# Mutations in a minibinder against the E subunit of NADH dehydrogenase I

The target is the E subunit of bacterial NADH dehydrogenase I, possibly a single domain of it.

Target sequence: MISELLKKELQARVAHAVTSREAAVDVMKALQRHYGWLTDEAVGEAAELLGLTPLQVEELATFYEMIYRRPVGKRVIHVCDSISCWALGGESLMAHLAAALNIEPGGTTADGLFTLLPCCCLGNCGEAPTLMVGDTLHGRVTLERAGEILATERRQLAAAEG

Starting minibinder: QRKRDILRRLYIPYHRRLQPVKDFFRRNFGNNPEFREELREILDDFNEQLEDLVDEADDDASEDDIFDKADEIYEDNLLERLRDLIIKYQF

Co-folded model of the target and the binder:
């Protein structure tokens, strides 16, 4: 369950949202940050906060690629699979990351740090191929740069643990 | 910064519309290096045309006006080149 402080913050966000869609996304993302993914408990809490049924929240969560209805790693890596990114090396980038992480696309590393997913266009097609790690967008990603990005994320995660 | 945000909003809908085309190309021509090179050139040109459109827009140009011009580039240039590419490699 979320704290009363977080609940009041989310109630305020719902009250001040310009549209119901904006409110729903904000609430689901906040609950996802709290639990690590949008759990069944999070769906129920979102439904209460938004004045929706759990089924309506489930439908919204399925619509948005950045809302995870299953356990995911501490960093989710999204590899853009748009036509531009695919043509410019995105498929090789996905394969390389899967091999380096020792998982299949869609999988989560054994240490729980990374989940690797494809995604629709990230809006960075002039700098293809593109990936996003967490909220950080990376363009013109070579295979060597992908390795550096992962190493940096590992250091940041290790520092946060210490 | 405003122009970079507009450019991102331009890229997304066109590339989402092209997802079925990408799947078709991957399935039918994806292993042909000549096809991939020609496709890359066509897409680079389209993406550059969108960048130029945004960069050259007046600071007070409406986003709707920019999208109207982008639709012309998409419909009258990109889609035509993609159709020609299909004809070249399918027949």

Every structure and binding effect described here is a computed prediction, and none has been measured.

## Step 1: p.Arg8Asn/p.Asn47Val

Binder Arg8, in helix 1, rests against target Gly123; Asn47, in helix 2, hydrogen-bonds to target Ser84 and touches Cys125. The pair of mutations is predicted to be damaging, so the starting design remains the incumbent. Asn8 still meets Gly123, but Val47 only grazes its neighbours. Valine's side chain cannot hydrogen-bond, a plausible cost that a new salt bridge from binder Lys22 to target Asp81 does not offset.

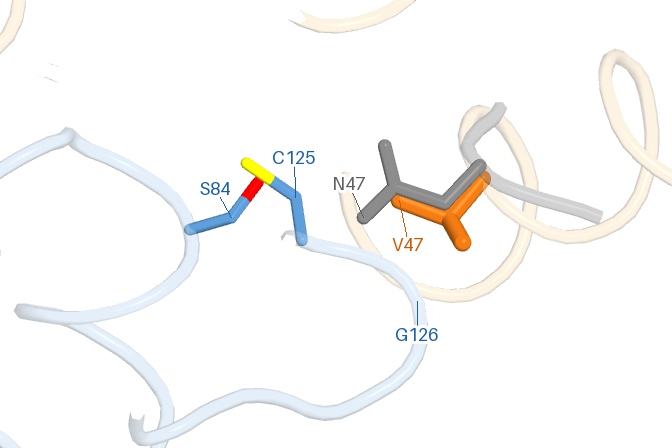
p.Asn47Val beside target Ser84, Cys125 and Gly126, with the old side chain gray, the new one orange and target residues blue. Here and below, any dashes link polar atoms that lie close in one sampled model; the description keeps to bonds found in a majority of the models.

## Step 2: p.Glu37Ala

Binder Glu37, in helix 2, has no lasting contact with the target. Alanine is predicted to be tolerated, without gain, and is not adopted. It makes no contact either. Binder Arg26 loses its salt bridge to target Glu91, suggesting that this pairing is dispensable.

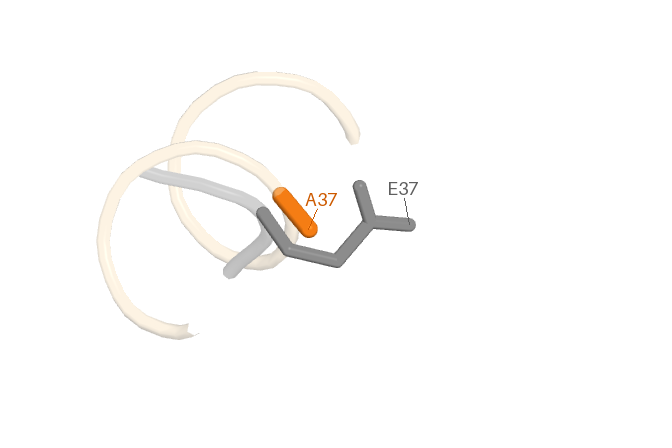
p.Glu37Ala, with no target residue near enough to draw.

## Step 3: p.Ile12Leu/p.Arg26Val

In binder helix 1, Ile12 lies against target Leu122 and Gly123, while Arg26 touches Trp86 and pairs with Glu91. The combination is predicted to be severely damaging and is discarded. The binder can no longer be placed reliably. Leucine's different branching may fit the loop poorly, or valine may be too short to cover Trp86.

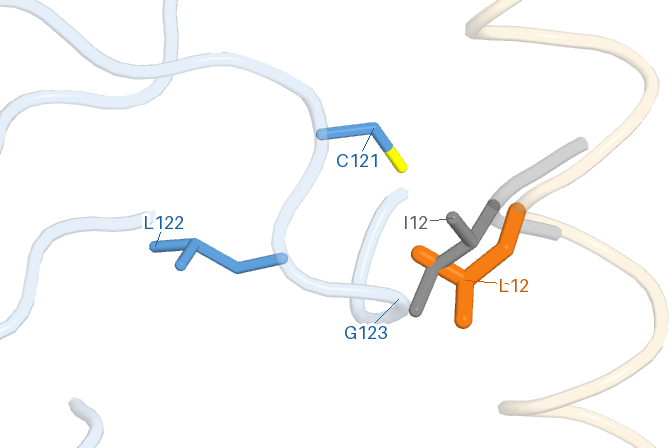
p.Ile12Leu beside target Cys121, Leu122 and Gly123.

## Step 4: p.Tyr11Ile/p.Phe25Tyr

Both binder rings belong to helix 1: Tyr11 covers target Gly123 and Cys125, and Phe25 meets Ile83 and Trp86. Heavy damage is predicted, and the incumbent stands. No dependable binding geometry emerges. Possible causes are the loss of a flat ring against the loop and the addition of a hydroxyl to a nonpolar contact.

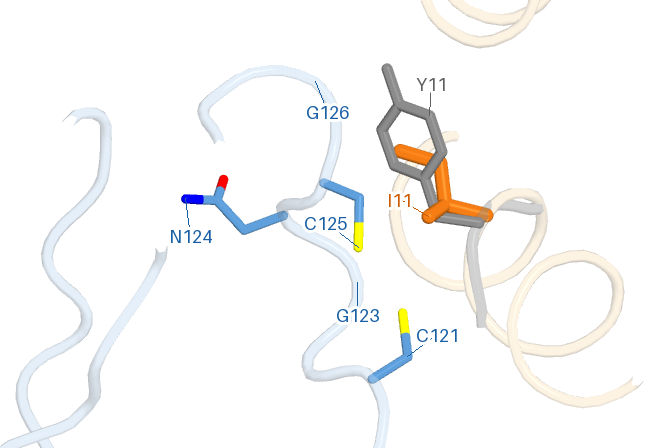
p.Tyr11Ile beside target Cys121 and Gly123 through Gly126.

## Step 5: p.Glu48Gln

Binder Glu48, in helix 2, does not engage the target. Removing its charge is predicted to be neutral, leaving the incumbent in place. Glutamine also finds no partner, which probably explains the indifference.

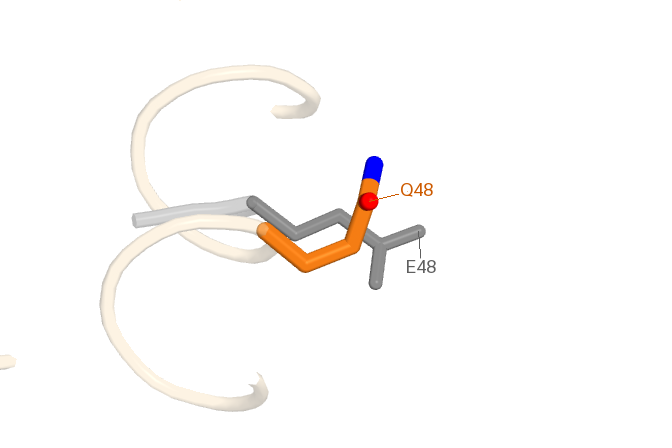
p.Glu48Gln, with no target residue within drawing range.

## Step 6: p.Leu78Thr

Binder Leu78 sits in helix 3, off the interface. Threonine is predicted to be tolerated but is not retained. It too stays clear of the target, and although binder Lys22 gains a salt bridge to target Asp81, no benefit follows.

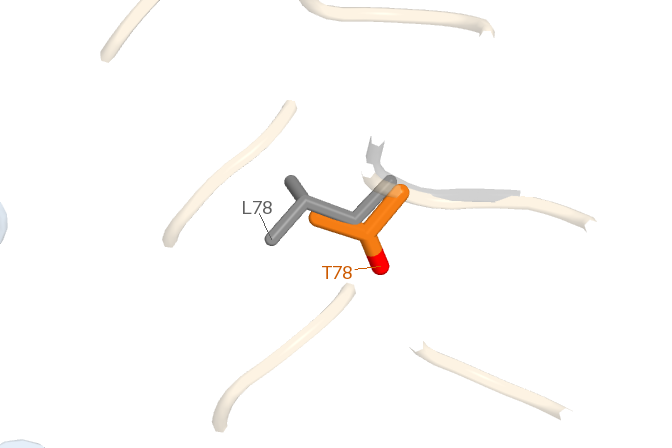
p.Leu78Thr, with no target residue nearby to show.

## Step 7: p.Pro13His/p.Arg36Tyr

Binder Pro13, in helix 1, has no target partner; Arg36, in helix 2, leans on target Trp86. Together the mutations are predicted to be advantageous, giving a new incumbent. Tyr36 reaches both Trp86 and Ala87, and binder Arg26 adds close contact with target Glu91. The less polar ring may suit this surface, but His13, though it touches no target residue, could also help by removing a proline that strains the helix.

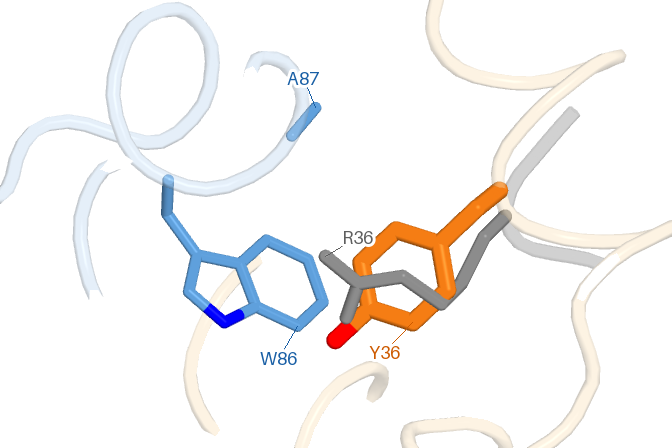
p.Arg36Tyr beside target Trp86 and Ala87.

## Step 8: p.Tyr11Gln/p.Lys22Arg/p.Arg26Gln

Along binder helix 1, Tyr11 spans target Gly123 to Cys125, Lys22 hydrogen-bonds to the Asp81 backbone and touches Ile83 and Trp86, and Arg26 engages Trp86 and Glu91. This set is predicted to be strongly damaging and is dropped. The modelled placement becomes uncertain. Losing the ring may matter, but with three interface residues altered, none can be singled out.

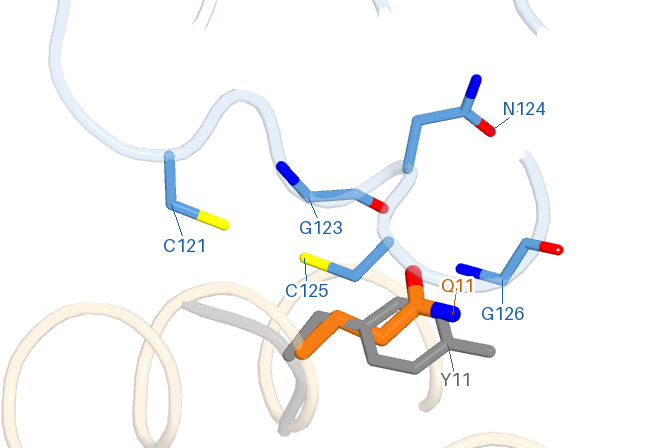
p.Tyr11Gln, overlaid on the earlier design's pose, beside target Cys121 and Gly123 through Gly126.

## Step 9: p.Arg8Lys/p.His15Asp

In binder helix 1, Arg8 meets target Gly123, while His15 touches Ser82, Cys121 and Cys125 and hydrogen-bonds to Ser84. The prediction is advantageous, and both mutations are carried forward. Lys8 keeps the Gly123 contact. Asp15 retains Ser82 and Cys121 and now hydrogen-bonds to the Ile83 backbone. A carboxylate is a good acceptor for a backbone NH, which may explain the gain, although Lys8 could contribute. Meanwhile, binder Phe25 leaves target Ile83, and binder Arg26 loses its added contact with Glu91.

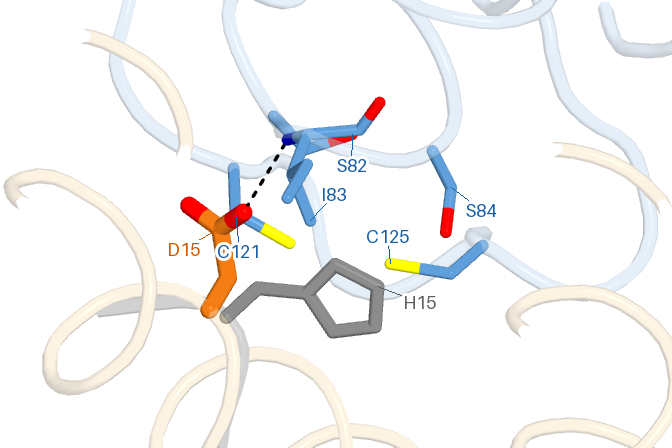
p.His15Asp beside target Ser82, Ile83, Ser84, Cys121 and Cys125.

## Step 10: p.Tyr11Arg/p.Ile12Arg/p.Asn47His

Binder Tyr11 and Ile12 together cover target Cys121 and Gly123 to Cys125, and binder Asn47 engages Ser84 and Cys125. Replacing all three is predicted to be very damaging, so the incumbent holds. No trustworthy complex results. Two long cations may be poor substitutes for snug, uncharged contacts, and histidine may not reproduce asparagine's hydrogen bond.

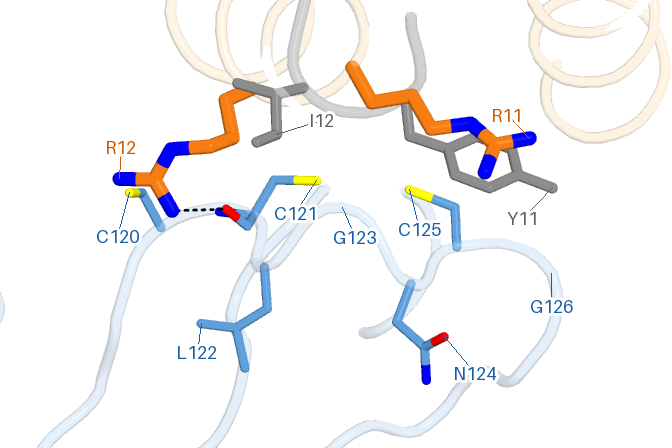
p.Tyr11Arg/p.Ile12Arg beside target Cys120 through Gly126.

## Step 11: p.Tyr36Met

Binder Tyr36 lies across target Trp86 and Ala87. Methionine is predicted to be advantageous and enters the incumbent. Its partners are the same, so the contacts alone do not explain the gain; a flexible nonpolar chain may simply fit more closely. Because this mutation comes alone, it indicates that a ring is unnecessary here.

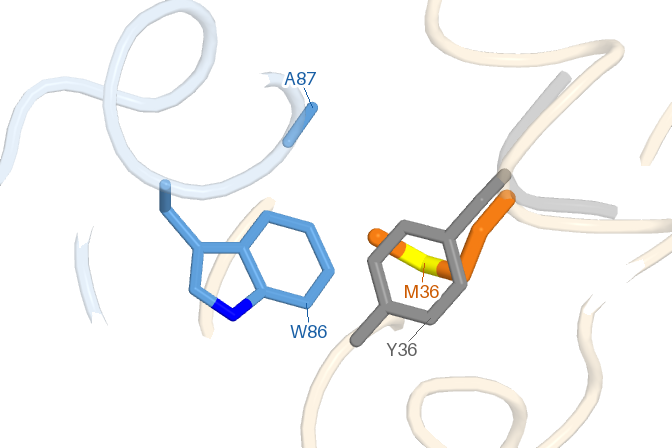
p.Tyr36Met beside target Trp86 and Ala87.

## Step 12: p.Tyr11Asn/p.Arg26Glu/p.Met36His

Binder Tyr11 covers target Gly123 to Cys125, Arg26 meets Trp86 and Glu91, and Met36 touches Trp86 and Ala87. A large, damaging effect is predicted, and the variant is set aside. Its position on the target is unresolved. Asparagine offers less surface than tyrosine, Glu26 could repel Glu91, and histidine makes a nonpolar contact more polar; any of these may contribute.

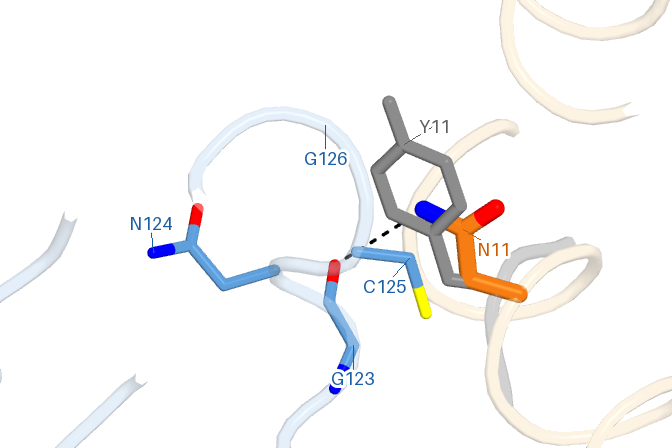
p.Tyr11Asn beside target Gly123 through Gly126.

## Step 13: p.Leu10Val/p.Asp65Glu

Neither binder Leu10, in helix 1, nor Asp65, in helix 3, has a steady partner on the target. Both changes together are predicted to be tolerated, and the incumbent is unchanged. The new residues also stay off the interface, and an added contact between binder Ile12 and target Leu122 brings no evident benefit.

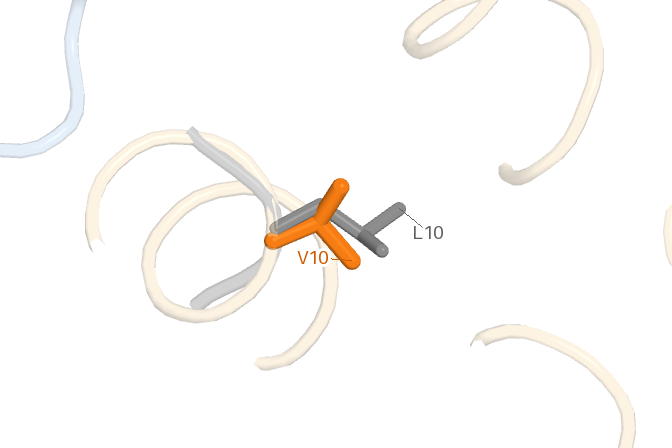
p.Leu10Val, with no target residue close enough to show.

## Step 14: p.Gln1Ser/p.Tyr14His/p.Asp44Ile

Binder Gln1, at the N-terminus, and Tyr14, in helix 1, make no persistent target contact; Asp44, in helix 2, only brushes target Leu88. The trio is predicted to be advantageous and becomes the incumbent. Ser1 and His14 remain unengaged, while Ile44 settles against Leu88. Giving that leucine a hydrocarbon partner in place of a charge is the likeliest reason, though it is not tested alone.

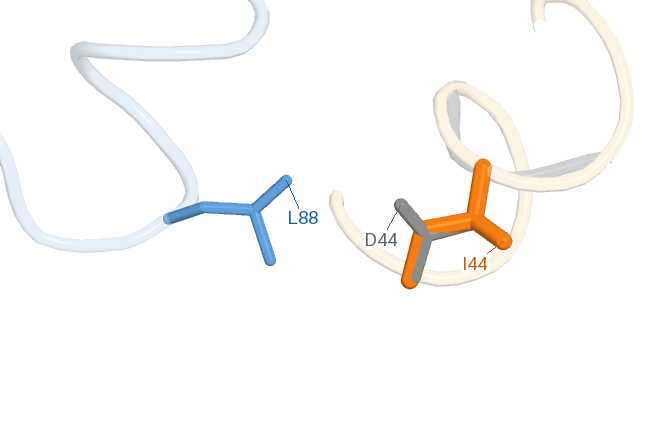
p.Asp44Ile beside target Leu88.

## Step 15: p.Tyr11Val/p.Ile12Val/p.Val21Ile

In binder helix 1, Tyr11 covers target Gly123 to Cys125 and now hydrogen-bonds to the Gly126 backbone; Ile12 meets Cys121 and Gly123; Val21 skims Ile83. These mutations are predicted to be damaging and are not kept. Val11 loses Asn124 and the hydrogen bond, Val12 loses Gly123, and Ile21 makes no stable contact. Binder Lys8 also leaves Gly123, Lys22 loses its Asp81 salt bridge, and Asn47 its bond to the Cys125 backbone. The shorter side chains probably loosen the hold on the loop.

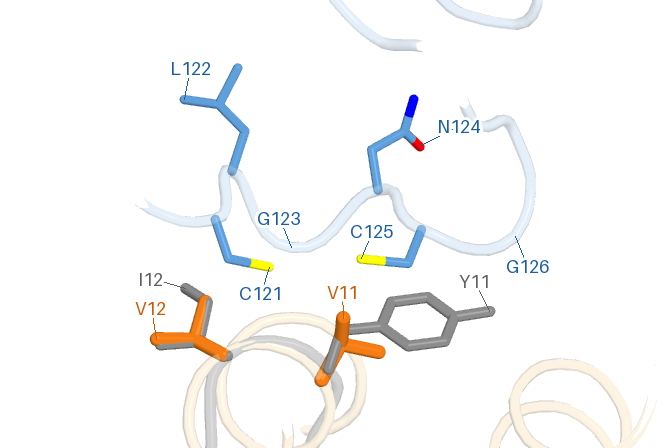
p.Tyr11Val/p.Ile12Val beside target Cys121 through Gly126.

## The final design

The best design is the incumbent from step 14, predicted to bind far better than the start, with a confidently modelled interface. It carries p.Gln1Ser/p.Arg8Lys/p.Pro13His/p.Tyr14His/p.His15Asp/p.Arg36Met/p.Asp44Ile.

Final sequence: SRKRDILKRLYIHHDRRLQPVKDFFRRNFGNNPEFMEELREILIDFNEQLEDLVDEADDDASEDDIFDKADEIYEDNLLERLRDLIIKYQF

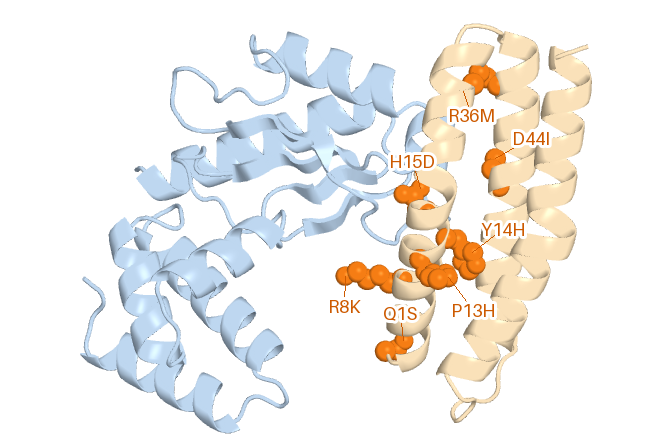
The final complex, with the target pale blue, the binder pale orange and side chains that differ from the start as orange spheres.

## What the target asks of a binder

Against the target's Cys121 to Gly126 loop, the predictions favor binder Tyr11, a broad ring with a hydrogen-bonding tip, flanked by Ile12 and Lys8. Around target Asp81 to Ser84, they favor polar partners: binder Asp15, Gln19 and Lys22 for the backbone, and Asn47 for Ser84.

The target's helical patch of Ile83, Trp86, Ala87 and Leu88 appears to want nonpolar cover, supplied by binder Leu18, Phe25, Met36, Leu39, Leu43 and Ile44, with long basic side chains at 26 and 40 alongside. Only methionine's advantage over tyrosine at 36 is isolated, and several of these positions are never varied.

The predictions argue against replacing binder Tyr11, Ile12, Arg26 or Asn47: every variant that does so fares worse, though each carries several mutations. Changes confined to positions off the interface bring no predicted gain.